Side-chain replacements in a nanobody directed at Nonomuraea profilin

The nanobody covered a surface of Nonomuraea profilin formed by the helices at the two ends of the chain and the loop residues beside them. This surface combined acidic side chains with small aliphatic and aromatic ones. All structures and changes in binding were computed, and none was measured in the laboratory.

Target sequence: MDVLQHCVDYDVIGSGKFSSAAVIGLDGELLAASEGYAPSPQERHAIVDGFEDLSRVEAAGLKLCGQKFFFISFTGRSLYLKRGPDGAIVVKIKRSIIVAQYVAPIQAPEAGPILESIADELISAGY

Starting nanobody sequence: DVQLQASGGGSVQAGGSLRLSCVASQNISNIYILGWYRQVPGSQRERVALIYKEAIEYAGSVEGRFTISRDNAKNSIYLQMNNLKPEDSAVYYCRAADGNDYWGQGTQVTVSS

Predicted starting complex, target first:
């Protein structure tokens, strides 16, 4: 099992705070994904483009596996998005982008620090 | 603060084997990054083998020939290097990271044709 797939399955999903997760390359390639979760090629490219031009995400949000999430905030590397009571966090690191979704009753103040810590660990490992 | 001591380098003929060892000054069971890297003069240090938590990855050029392992009871990391080639000649460095980054002093591997 490679590092990114381990991260998705055991770090992100295994935390118990995320329902779905993926890692995509900066070219939009799907590098790892939790079971049953596969944002479309168009959705993955929209994520990559959103880090190049945030105004599109601010205006239109992102679609993830057919569901539209609305923009809430951006930290310089992380997009925080909501769809009703559920949310998504998208973190760009050095060589990849982590996408993770959470559902109620989990909220961003609980989910965010977990994903940000995982992002820091992947950066340290060279991703 | 973790101190790492690398050893086991030396000179071998192509096709030979070496086993590198790296002993840590304290317990490594909770360290989430352990690895071996190598550097030739004039180049950047490159990753050879990585243990990331429970996952293991190798550089493509060494996959199938090198094996990284850890022994938590001995606070040690190993690199078994089989079927060595002249292009494997380099200084090999062990690494441990847990939010802080620790490196061994390096051990020279020289492979003759």
């Amino acid at each position: 099992m490679d590092v990114l797939q381990h991260c998705v399955d055991y770090d992100v999903i295994g935390s118990g705070k995320f329902s779905s997760a993926a890692v995509i390359g900066l070219d939009g390639e799907l590098l790892a994904a939790s079971e049953g979760y596969a944002p479309s090629p168009q959705e993955r490219h929209a994520i990559v483009d959103g880090f190049e031009d945030l105004s599109r995400v601010e205006a239109a949000g992102l679609k993830l596996c057919g569901q539209k999430f609305f923009f809430i905030s951006f930290t310089g590397r992380s997009l925080y998005l909501k769809r009703g009571p559920d949310g998504a966090i998208v973190v760009k690191i050095k060589r990849s982008i982590i996408v993770a979704q959470y559902v109620a009753p989990i909220q961003a103040p609980e989910a965010g620090p977990i994903l940000e810590s995982i992002a820091d660990e992947l950066i340290s490992a060279g991703y | 603060d973790v101190q790492l001591q690398a050893s086991g380098g030396g000179s071998v003929q192509a096709g030979g084997s070496l086993r590198l060892s790296c002993v840590a000054s304290q317990n490594i069971s909770n360290i989430y990054i352990l690895g071996w890297y190598r550097q030739v003069p004039g180049s950047q240090r490159e990753r050879v083998a990585l243990i990331y938590k429970e996952a293991i990855e190798y550089a493509g050029s060494v996959e199938g020939r090198f094996t990284i392992s850890r022994d938590n009871a001995k606070n040690s990391i190993y690199l078994q290097m089989n079927n060595l080639k002249p292009e494997d000649s380099a200084v090999y460095y062990c690494r441990a990271a847990d939010g802080n980054d620790y490196w061994g002093q390096g051990t020279q591997v020289t492979v003759s044709s």

Residues were numbered sequentially along each chain, without an antibody numbering scheme. In the starting model, binder Tyr52 in CDR2 lay against target Val3, Glu121, Leu122 and Ala125, while binder Lys53 formed salt bridges with target Asp11 and Glu121. Each mutant was made from, and compared with, the best design so far, termed the incumbent. All replacements were in the binder.

The complex between the target and the Y32F/L50F/I56V mutant was predicted to be less tight than that of the starting design. Tyr32 in CDR1 had rested on target Glu121, while in CDR2 Leu50 had grazed target Val3, Ala125 and Tyr127, and Ile56 had grazed Met1. The mutant could not be placed reliably, so no single replacement could be blamed.

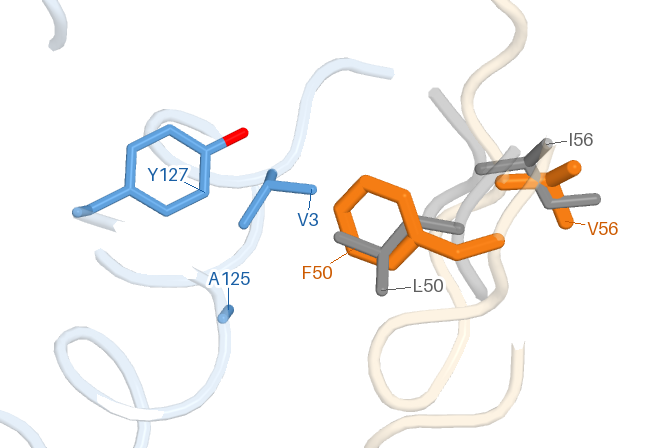
L50F and I56V beside target Val3, Ala125 and Tyr127, with old side chains in gray, new ones in orange and target residues in blue. Here and below, any dashes link polar atoms that lie close in one sampled model; the text follows the consensus of the predictions, so the two can differ.

With Y32F alone, predicted binding stayed about where it was. Phe32 lay against target Glu121 as the tyrosine had, suggesting that this contact did not need the hydroxyl group. The previous loss therefore probably involved L50F or I56V. The starting design remained the incumbent.

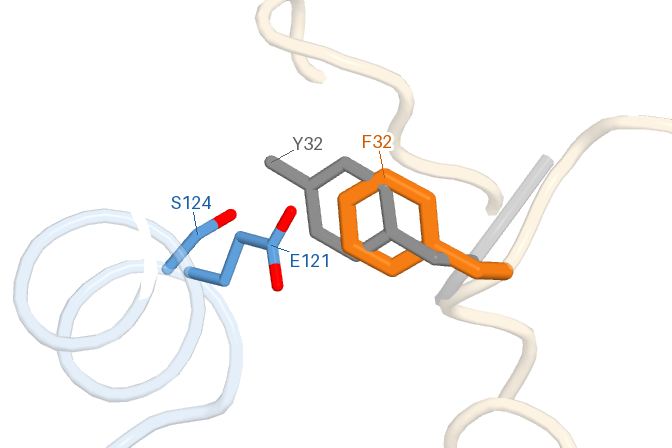
Y32F beside target Glu121 and Ser124.

Were Y32K/Y52W adopted, the target would be expected to be held more weakly. These replacements put a positive charge where Tyr32 had met target Glu121 and enlarged the ring that had lain between the two target helices. Both seemed chemically reasonable, but no dependable binding geometry emerged to explain the loss, and the pair was set aside.

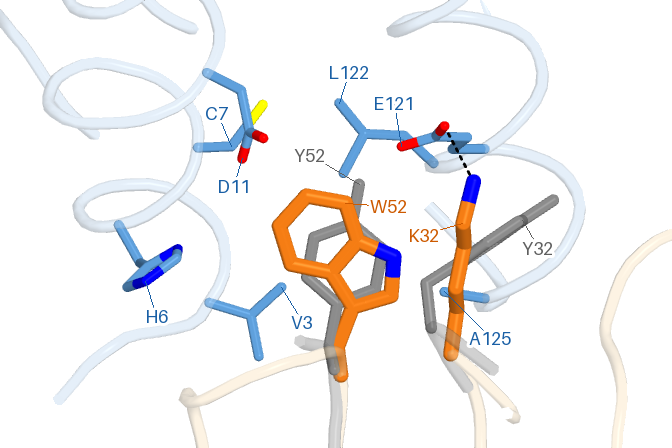
Y52W and Y32K with target Val3, Asp11, Glu121, Leu122 and Ala125.

For this binder, Y32H/I33S/L50M greatly hindered predicted binding. Ile33 in CDR1 had covered target Ser124 and Ala125, and serine offered much less nonpolar surface for that purpose. However, the ring at position 32 and the aliphatic chain at position 50 had also changed, and the modelled complex was too uncertain to separate their effects.

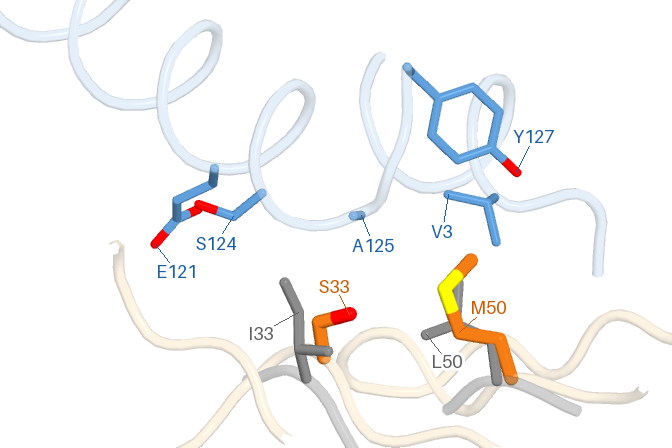
I33S and L50M near target Val3, Ser124, Ala125 and Tyr127.

For the Y32W/R95H mutant, the computed affinity declined. Arg95 in CDR3 had donated a hydrogen bond to the backbone of target Ser124. The shorter histidine may have been unable to reach it, or tryptophan may have fitted poorly against target Glu121. Without a trustworthy model of the complex, neither explanation could be confirmed.

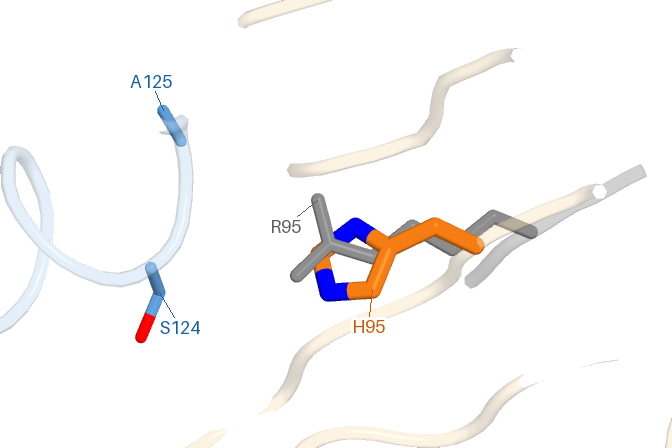
R95H beside target Ser124 and Ala125.

A55V/I56S, in CDR2, had essentially no predicted effect on binding to the target. Val55 kept the contacts of alanine with target Val3 and His6 and added Asp2, whereas Ser56 gave up the marginal contact with Met1. Binder Arg95 gained a hydrogen bond to target Ser124, and framework Arg47 lost one to target Tyr127. These small changes may have offset one another, and the incumbent was retained.

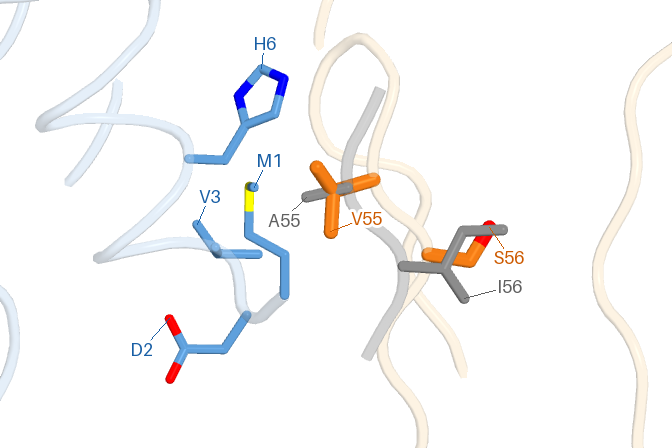
A55V and I56S beside target Met1, Asp2, Val3 and His6.

The Y32K/Y52W/K53R mutant was predicted to form a tighter complex with the target than the incumbent did. Lys32 formed salt bridges with target Asp11 and Glu121. Trp52 preserved the contacts of tyrosine, extended to target Cys7 and Asp11, and donated a hydrogen bond to Asp11. Arg53 kept the salt bridge to Asp11 and the contact with His6, but left Glu121 and met Tyr10. Binder Leu50 settled against target Val3 and Ala125, binder Ile33 lost its packing, and binder Glu57 no longer sat close to the like charge of target Asp2.

Because Y32K/Y52W had fared worse without it, K53R made the difference in this background, perhaps by letting the two basic residues share the acidic patch more effectively. All three replacements were carried forward.

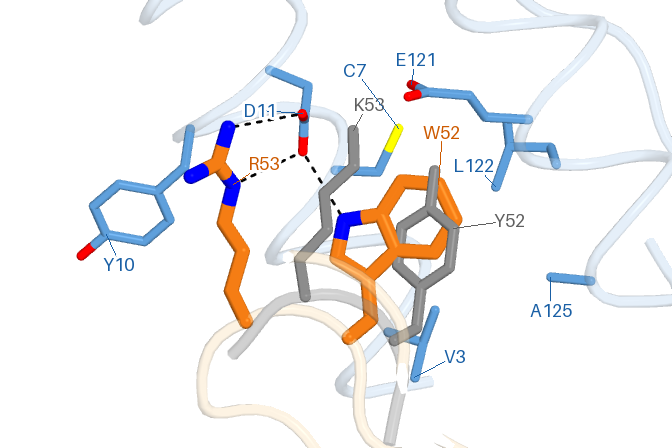
Y52W and K53R with target Val3, Cys7, Tyr10, Asp11, Glu121, Leu122 and Ala125.

With W52E/G99S, predicted binding went down sharply, and no reliable complex was obtained. Trp52 had bridged both target helices, whereas Gly99 in CDR3 had only brushed target Glu121. Removing the large ring and placing a carboxylate near target Asp11 and Glu121 was the likelier cause, although it was not tested alone.

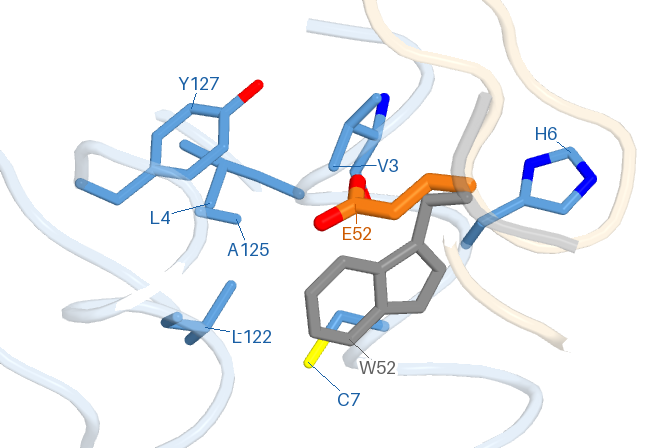
W52E, laid onto the earlier design's pose, with target Val3, Cys7, Leu122 and Ala125.

Adopting E57D was expected to make the binder hold the target more tightly. Like glutamate, the shorter Asp57 in CDR2 touched target Val3 and hydrogen-bonded to Tyr127, but it no longer lay against that tyrosine. Framework Tyr37 took over from Arg47 in hydrogen-bonding to the backbone of target Ala125, and binder Lys32 lost its packing against target Asp11 while keeping the salt bridge. The shorter chain may have allowed the binder to seat better, although the contacts gave no clear explanation. This mutant became the incumbent.

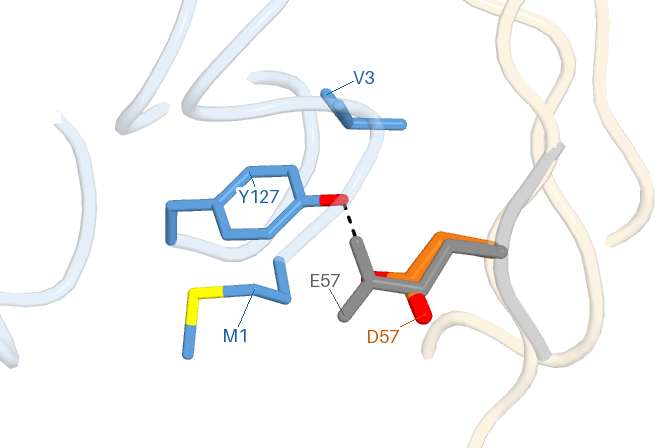
E57D beside target Met1, Val3 and Tyr127.

In this binder, W52V/E54N was predicted to hinder binding severely, and the mutant had no credible placement on the target. Glu54 in CDR2 had made only glancing contact with target His6. Valine preserved the nonpolar character of position 52 but had neither the reach of tryptophan nor a donor for target Asp11, which suggested that hydrophobicity alone was insufficient there.

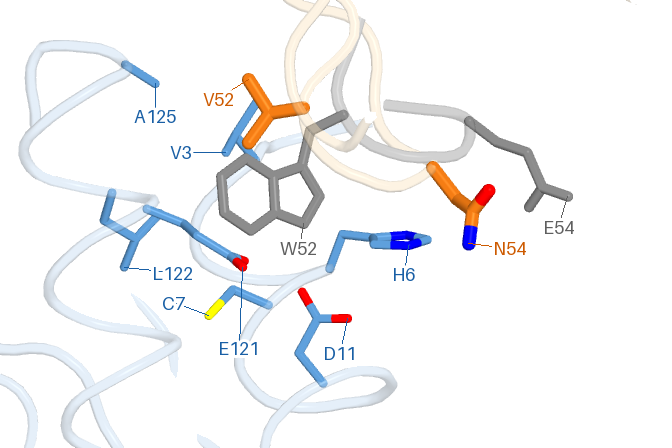
W52V and E54N with target Val3, His6, Cys7, Asp11, Glu121 and Leu122.

The computed affinity of the L50M/R95Y mutant fell steeply. Leu50 had fitted against target Val3, Ala125 and Tyr127, and Arg95 had touched and hydrogen-bonded to target Ser124. A longer chain in the first site or a rigid ring in the second could have disturbed the fit, but the geometry was too uncertain to tell.

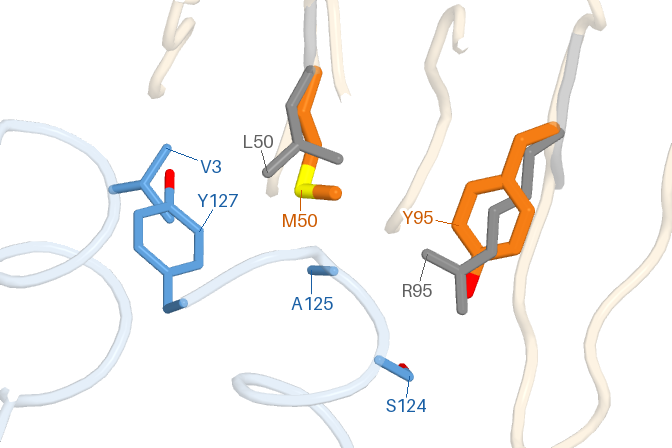
L50M and R95Y, laid onto the earlier design's pose, with target Val3, Ser124, Ala125 and Tyr127.

K32R/R53M was predicted to be strongly unfavorable for binding to the target. Arg32 reproduced the salt bridges of lysine with target Asp11 and Glu121. Met53 still touched target His6 but lost the contact with Tyr10 and the salt bridge to Asp11. The contacts thus pointed to the loss of charge at position 53, without excluding a cost from K32R.

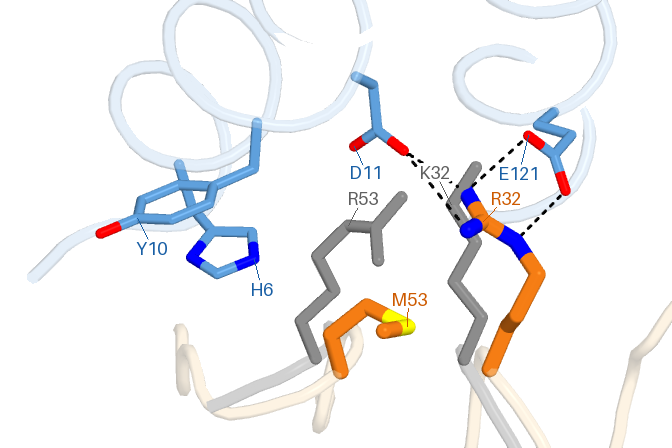
K32R and R53M with target His6, Tyr10, Asp11 and Glu121.

The modelled complex of the target with the L50V/D101S mutant was far tighter than that of the incumbent. Val50 only grazed target Val3, Ala125 and Tyr127, against which leucine had packed, and binder Arg47 gained a hydrogen bond to the backbone of target Gly126. Position 101 in CDR3 made no persistent target contact before or after. The smaller valine may have eased the approach to the target's C-terminus, and removing an aspartate may have lessened repulsion from an acidic surface. The two contributions were not separated, and both replacements were carried forward.

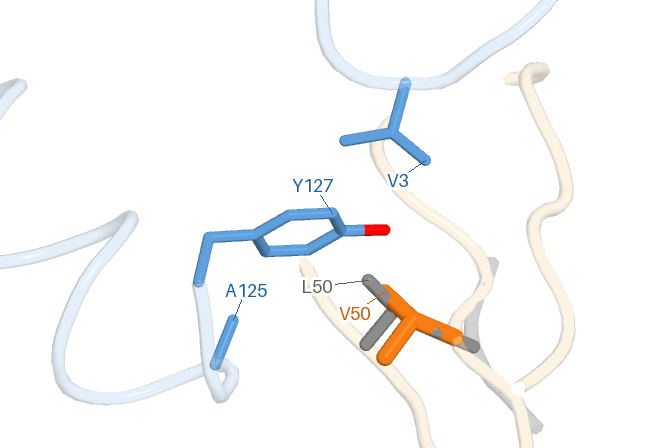
L50V beside target Val3, Ala125 and Tyr127.

With R53K/E54I, computed binding dropped markedly. Ile54 rested on target His6, which glutamate had scarcely reached, and binder Lys32 gained contact with target Glu121. Lys53 also touched His6, but did not form the salt bridge that arginine had made with target Asp11. Lysine had made that bridge in the starting design, so any need for arginine probably depended on the surrounding replacements, and E54I may also have contributed.

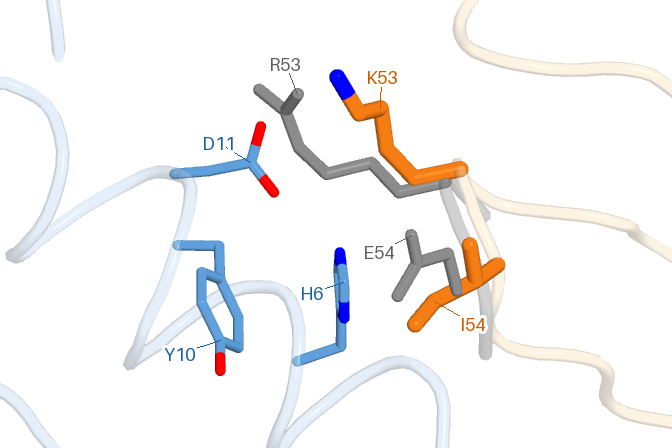
R53K and E54I near target His6, Tyr10 and Asp11.

If R53N were adopted, the target would be held more weakly, according to the prediction. Asn53 touched and hydrogen-bonded to target His6 but gave up the salt bridge to Asp11. Binder Trp52 also lost target Cys7, and binder Arg47 lost its hydrogen bond to target Gly126. Added packing by binder Lys32 and Glu54 did not compensate. This single replacement supported the inference that a short, neutral side chain could not stand in for the ion pair.

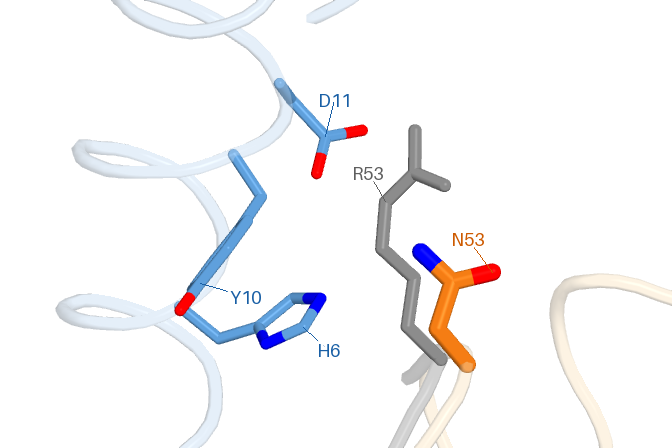
R53N near target His6, Tyr10 and Asp11.

For this binder, W52F/D57L greatly impaired predicted binding and left the placement on the target unresolved. Phenylalanine was smaller than Trp52 and could not donate its hydrogen bond to target Asp11. Leucine could not reproduce the hydrogen bonds from Asp57 to target Tyr127 and the backbone of Val3. Either loss, or both, could have been responsible.

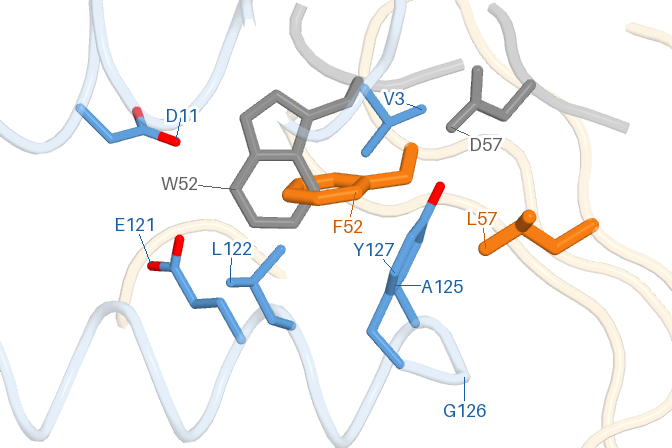
W52F and D57L with target Val3, Asp11, Glu121, Leu122, Ala125 and Tyr127.

The best design overall carried Y32K/L50V/Y52W/K53R/E57D/D101S. Its interface was modelled with confidence, and it was predicted to bind far better than the starting nanobody.

Final nanobody sequence: DVQLQASGGGSVQAGGSLRLSCVASQNISNIKILGWYRQVPGSQRERVAVIWREAIDYAGSVEGRFTISRDNAKNSIYLQMNNLKPEDSAVYYCRAADGNSYWGQGTQVTVSS

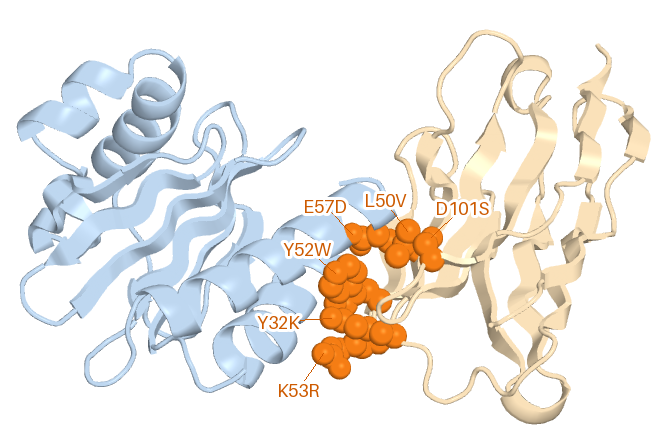
The whole final complex, with the target in pale blue, the binder in pale orange and the side chains that differ from the start as orange spheres.

Taken together, the predictions favored a large aromatic residue with a hydrogen-bond donor at binder position 52, spanning target Val3, Cys7, Leu122 and Ala125 and reaching Asp11. They favored basic residues beside it, with Lys32 pairing with target Asp11 and Glu121 and Arg53 pairing with Asp11. Lys32 and Trp52 were beneficial only when accompanied by Arg53. A short acidic residue was preferred at position 57, hydrogen-bonding to target Tyr127 and the Val3 backbone. Binder Tyr37, Arg47 and Arg95 supplied hydrogen bonds to target Ala125, Gly126 and Ser124, respectively, and a small residue at position 55 sufficed against target Val3 and His6. Valine at position 50 and serine at position 101 were favored as a pair.

The predictions argued against removing the charge at position 53. They also disfavored mutants with a smaller or acidic residue in place of Trp52, phenylalanine or methionine at position 50, leucine at position 57, or a ring in place of Arg95, although each of these had been tested only alongside other replacements.